The binder covered a two-part surface on CsgE, a curli production assembly and transport component from a Deltaproteobacteria bacterium. One part was a set of strands bearing tyrosine, leucine and threonine side chains, and the other was a helical stretch that mixed charged and hydrophobic groups. The binder itself was a 70-residue miniprotein that laid two helices across this site. Every structure and binding outcome described here came from prediction, and nothing was measured.

Target sequence: MKLLGFFLGIFVSLNCLPQELSRLLLDQTKTRLGREFYETFSSLWEFPPGSEFNITVSELTDPRTGTQIYIYVDDTLVYGTLLRPRGEELGEKAEEAIERVLRYLLLKQEEEKALGHTFL

Starting binder sequence: HSKEEKRAALRLIASELLGAFLDAAEEAVAEFRKEFGPSEEEVEEFKAGLKKGYKGLYRSLNEIIEEALQ

Predicted structure:
Amino acid sequence: MKLLGFFLGIFVSLNCLPQELSRLLLDQTKTRLGREFYETFSSLWEFPPGSEFNITVSELTDPRTGTQIYIYVDDTLVYGTLLRPRGEELGEKAEEAIERVLRYLLLKQEEEKALGHTFL
Amino acid sequence: HSKEEKRAALRLIASELLGAFLDAAEEAVAEFRKEFGPSEEEVEEFKAGLKKGYKGLYRSLNEIIEEALQ
């Protein structure tokens, strides 16, 4: 029965996804300036042990408004900023973004393996 | 005046409001610890409520932004 094998394959694949869907730092930047921000943020960011979340670096660039960067923890907005055209403040902005993420994470006890139960 | 320009501006304002929420939440946790002497479990329950509040605020701001862009 090929249908059963197909669903079994989907089921096995879905069981592997949780590991790939956590502790990812996702680059959704589009321009060189946005990618430079991503690289700066990425060089400074370290996931706490046992983290169960992903971070997404997103960009909106428009000729009139410039390059805007947004940081999401999973699907929740945590930080937004407008970058200067030459990128003079990327290090400062990246540090601000990191601080904001850490402050957001402090609102909840670390969700990673406090008892190890979800990561067996 | 495009919708994307308006959305971007409103989202930056939303980011500032969410930051102000974090400022207030941190002060609330500090006051809770100081005035009530709670256990760490009680503090974590209080923080969990604040995080739910943050996510609720974010959801409401998104709805307000999209309504404003109609």

On the binder's first helix, Arg11 and Leu12 rested on the target's strands, Leu22 lay against its helical stretch, and Asp23 and Glu26 paired with target Arg103. On the second helix, Lys47 and Lys51 leaned on target Leu107, while Tyr54 and Tyr58 covered target Thr76 and Leu77. Each round mutated the baseline, meaning the best binder up to that point.

Round 1 introduced G19W+L50W, and the variant underperformed the starting design in silico. Binder Gly19, on the first helix, had grazed target Arg100 and Arg103, and Leu50, on the second, had grazed target Leu107. The mutant adopted another pose, with Trp19 against target Leu14, Leu26 and Gln28 and Trp50 lacking a lasting partner. An indole may not have fitted where glycine had been, though either mutation could have caused the move.

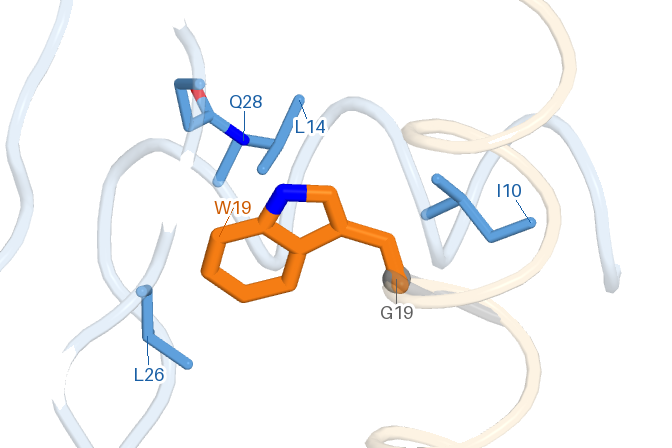
G19W is shown near target Ile10, Leu14, Leu26 and Gln28, with the old side chain gray, the new one orange and target residues blue. Throughout, dashed lines are the polar contacts of just the one model drawn; the discussion ignores those that don't recur across predictions.

In round 2, E5V+A48M gave weaker predicted binding. Binder Glu5, early in the first helix, had formed a salt bridge with target Arg64 and touched Thr65, despite the like charge of target Asp62 nearby. Binder Ala48, on the second helix, had just reached target Leu107. The pose changed, and neither replacement kept a consistent contact. Losing the ion pair was a plausible cost, but it could not be separated from the added bulk at position 48.

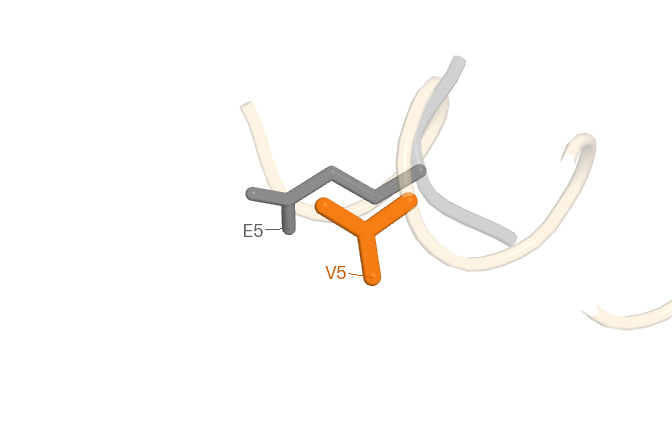
E5V is shown with the old binder overlaid on the new pose and no target residue near enough to draw.

Round 3 tested E26A alone, which was far inferior by the score. The mutation removed the carboxylate that had paired with target Arg103, and the binder could no longer be placed with confidence. Since alanine suits helices well, the missing salt bridge was a likelier explanation than damage to the fold.

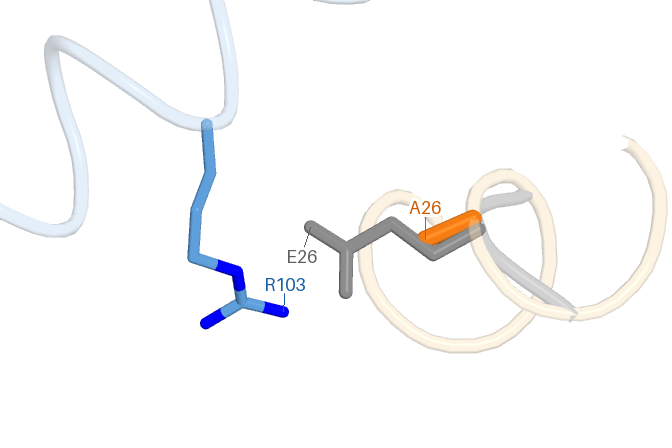
E26A is shown on the baseline's pose beside target Arg103.

With S15V in round 4, predicted binding was stronger, and the variant became the baseline. Binder Ser15, on the first helix, had made a backbone hydrogen bond to target Arg100. Valine kept that bond and added packing against target Leu77, Tyr79 and Gly80. Its two methyl groups apparently filled a nonpolar patch on the strand that the small, polar serine had left uncovered.

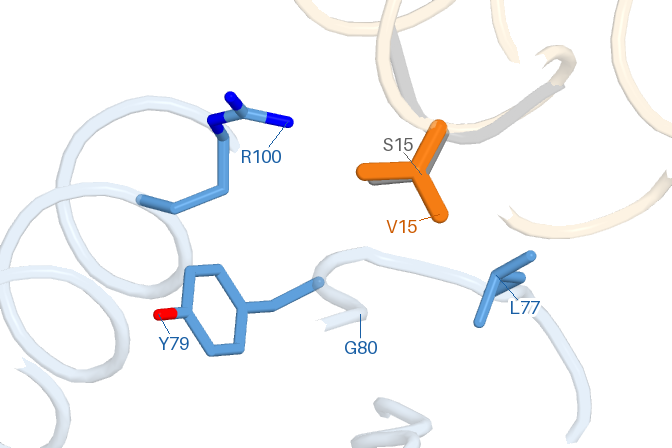
S15V is shown among target Leu77, Tyr79, Gly80 and Arg100.

K55R, in round 5, underperformed the new baseline by a wide margin in silico. Binder Lys55, on the second helix, had lightly touched target Thr76 and Tyr104, whereas the arginine only brushed target Leu24 in a shifted pose. The first helix suffered too: Glu5 came away from target Asp62, and both Leu12's packing and Ala8's backbone hydrogen bond to target Tyr70 disappeared. Conserving the charge had not conserved the interface.

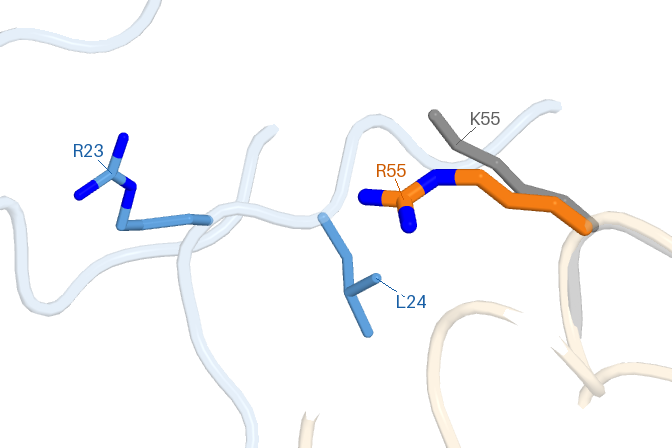
K55R is shown with target Arg23 and Leu24.

Round 6 brought Y58L and much weaker predicted binding. The ring of binder Tyr58 had lain over target Thr76 and Leu77, and with leucine no reliable pose emerged. Hydrophobicity alone seemed insufficient here, perhaps because leucine lacks the reach and flat face of tyrosine.

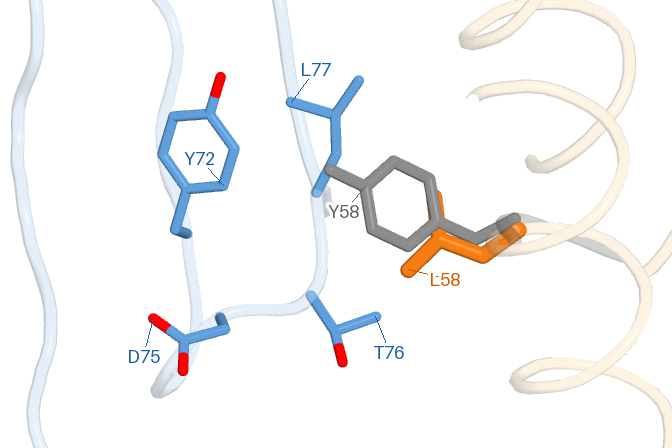
Y58L is shown on the baseline's pose with target Tyr72, Asp75, Thr76 and Leu77.

The pair V15I+L22Q in round 7 proved greatly inferior by the score. Binder Val15 had fitted against the strand, and Leu22 had nestled among target Arg100, Arg103, Tyr104 and Leu107. The variant's placement was uncertain. Isoleucine may have overfilled the valine site, or glutamine may have put a polar amide against nonpolar surfaces, and the round could not distinguish the two.

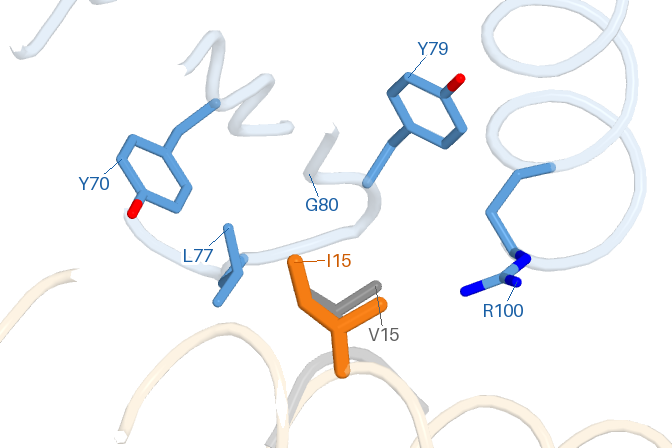
V15I is shown on the baseline's pose with target Tyr70, Leu77, Tyr79, Gly80 and Arg100.

Round 8 combined E5P+A25S, and predicted binding was far weaker. In the baseline, binder Glu5 lay against target Asp62, and Ala25, further along the same helix, skimmed target Leu107. No dependable complex was obtained. Proline lacks a backbone amide hydrogen and serine favors helices less than alanine, so the first helix may have been disturbed, but the contacts did not settle the cause.

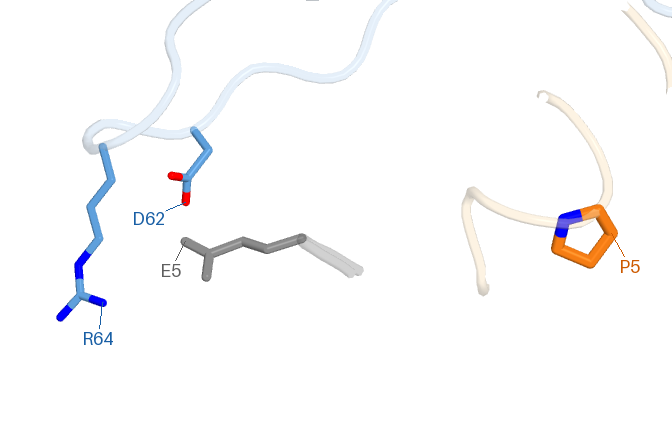
E5P is shown on the baseline's pose near target Asp62 and Arg64.

In round 9, L12F underperformed in silico. Binder Leu12 had sat among target Gln68, Tyr70, Gly80 and Thr81. The mutant docked differently, leaving phenylalanine without a persistent contact. This suggested that the site on the strands accommodated a branched aliphatic group better than a larger, rigid ring.

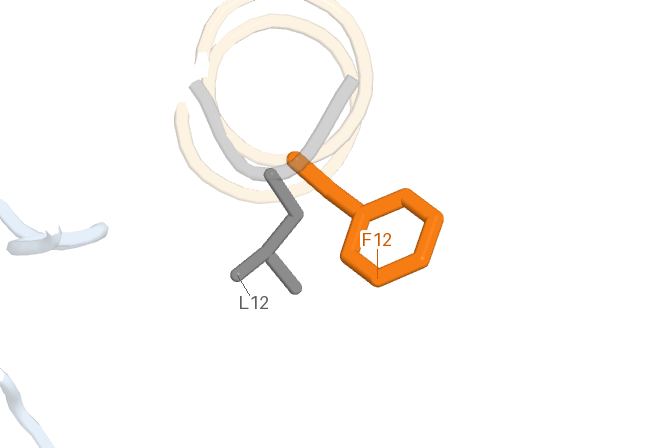
L12F is shown with the old binder overlaid on the new pose and no target residue within drawing range.

Y54K+R59V, in round 10, was markedly inferior by the score. Binder Tyr54 had spanned both parts of the site, touching target Thr76 and Tyr104 and hydrogen bonding to the backbone of target Leu77. Binder Arg59, also on the second helix, had no regular partner. The variant found no convincing pose. Loss of the tyrosine was the more likely cause, although it was never tested alone.

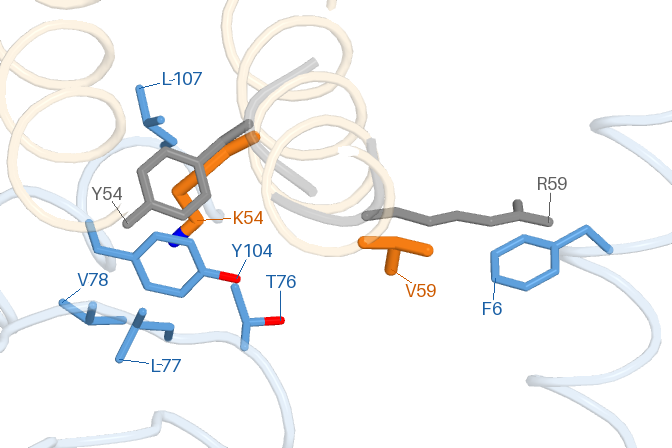
Y54K+R59V is shown on the baseline's pose with target residues including Thr76, Leu77, Val78 and Tyr104.

Round 11 made the single mutation A48K, which weakened predicted binding. Alanine's faint contact with target Leu107 was lost, and lysine gained nothing steady in return. So small a change in contacts did not explain the result.

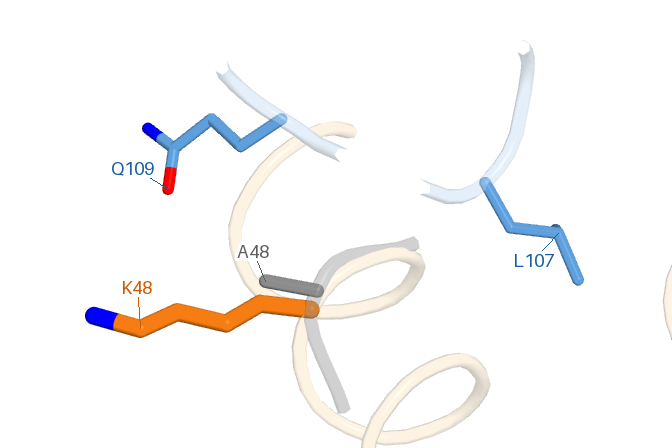
A48K is shown near target Leu107 and Gln109.

In round 12, R11V+A48I heavily underperformed in silico. Binder Arg11 had rested on target Tyr70 and Ala48 had bordered target Leu107, but the variant could not be positioned reliably. Valine may have been too short to reach the ring, and two beta-branched residues may also have strained the helices. Neither mutation could be singled out.

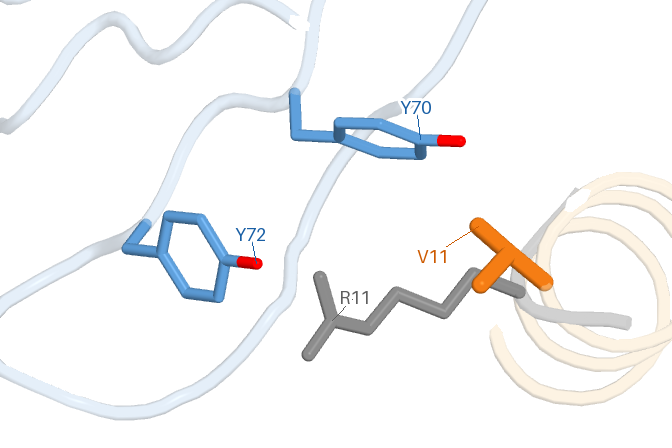
R11V is shown on the baseline's pose beside target Tyr70 and Tyr72.

G19E+E26N followed in round 13, with much weaker predicted binding. Binder Gly19 had lain close to target Arg100 and Arg103, and Glu26 had both leaned on and paired with the latter. The variant had no well-defined pose. Neutral asparagine could not maintain the salt bridge, and the new glutamate at position 19 either failed to compensate or added crowding of its own.

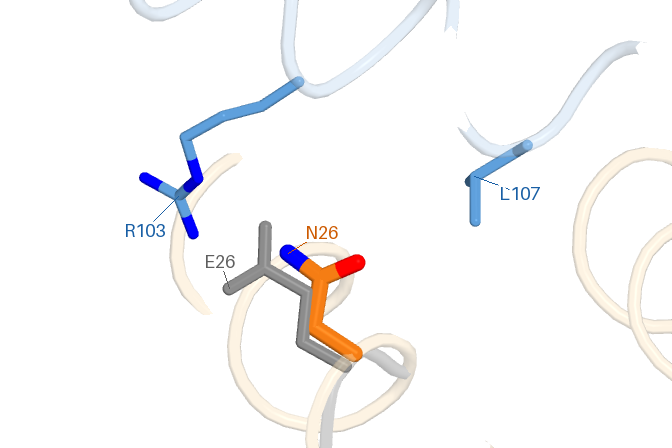
E26N is shown on the baseline's pose with target Arg103 and Leu107.

Round 14 reversed a charge with E26K, and the result was far inferior by the score. A cation replaced the acidic partner of target Arg103, and again no trustworthy pose resulted. Repulsion may have contributed, but alanine had also fared very poorly here, so the missing carboxylate was the simplest shared explanation.

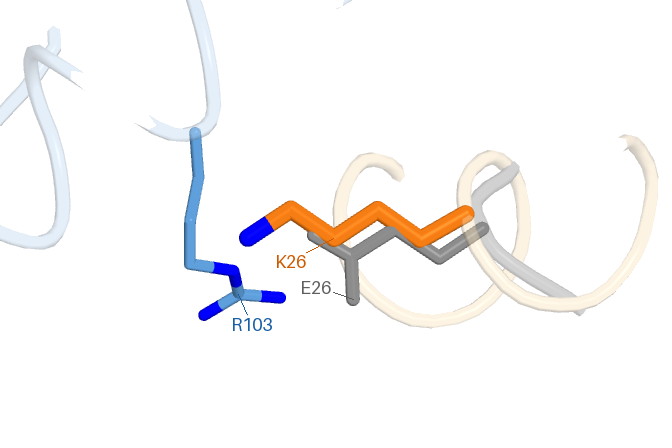
E26K is shown on the baseline's pose next to target Arg103.

Round 15 combined E44L+K51G, which outperformed the baseline in silico and was carried forward with S15V. On the binder's second helix, Glu44 had only grazed target Gln109, whereas leucine settled against target Glu110. Binder Lys51 had lain across target Tyr104, Leu107 and Lys108, while glycine merely brushed Leu107 and Glu111. Neighboring binder residues gained contacts: Lys47 with target Glu110, Ala48 with target Glu111, and Lys55 through a salt bridge to that same Glu111. Removing the long lysine may have let the helices sit closer, and removing an acid may have eased the approach to two target glutamates. The gain belonged to the pair, since neither mutation was tried alone.

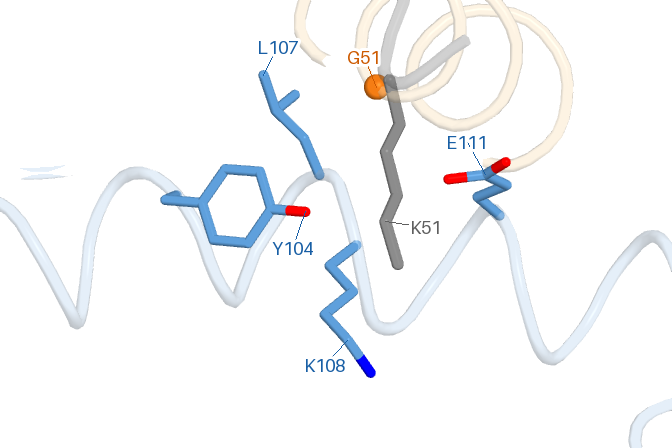
K51G is shown with target Tyr104, Leu107, Lys108 and Glu111.

Round 16 repeated K55R, which this time was superior by the score and was kept. Binder Lys55 now had a salt bridge to target Glu111, and arginine preserved it while adding a hydrogen bond to target Tyr104. A guanidinium group can readily serve two partners at once. The contrast with round 5 suggested that E44L+K51G had brought position 55 to where this ability was useful.

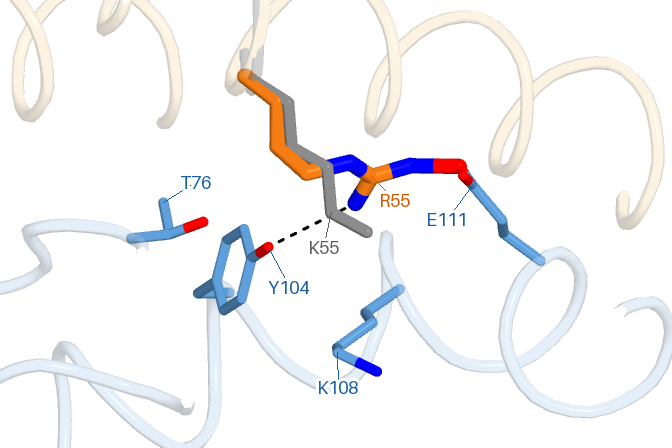
K55R is shown with target Thr76, Tyr104, Lys108 and Glu111.

The best design overall carried S15V+E44L+K51G+K55R. Its predicted binding was far stronger than that of the starting binder, and its interface was modelled with confidence.

Final binder sequence: HSKEEKRAALRLIAVELLGAFLDAAEEAVAEFRKEFGPSEEEVLEFKAGLGKGYRGLYRSLNEIIEEALQ

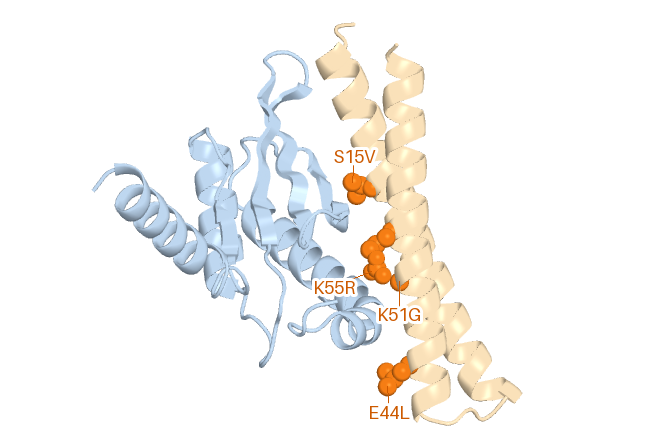
The whole final complex is shown with the target pale blue, the binder pale orange and side chains that differ from the start as orange spheres.

Against the target's strands, the predictions favored closely fitted nonpolar groups on the binder: valine over serine at position 15, leucine over phenylalanine at 12, and tyrosine over leucine at 58. Binder Arg11, Leu22 and Tyr54 also carried the interface, although they were changed only in pairs. Against the target's helical stretch, the predictions favored an acid at binder position 26 for target Arg103, and leucine at 44 together with glycine at 51. Arginine at 55, engaging target Tyr104 and Glu111, helped only once that pair was present. They disfavored removing or reversing the charge at 26, and every variant that enlarged binder Gly19 or Ala48 or replaced Glu5 lost ground, though among those changes only A48K was tested alone.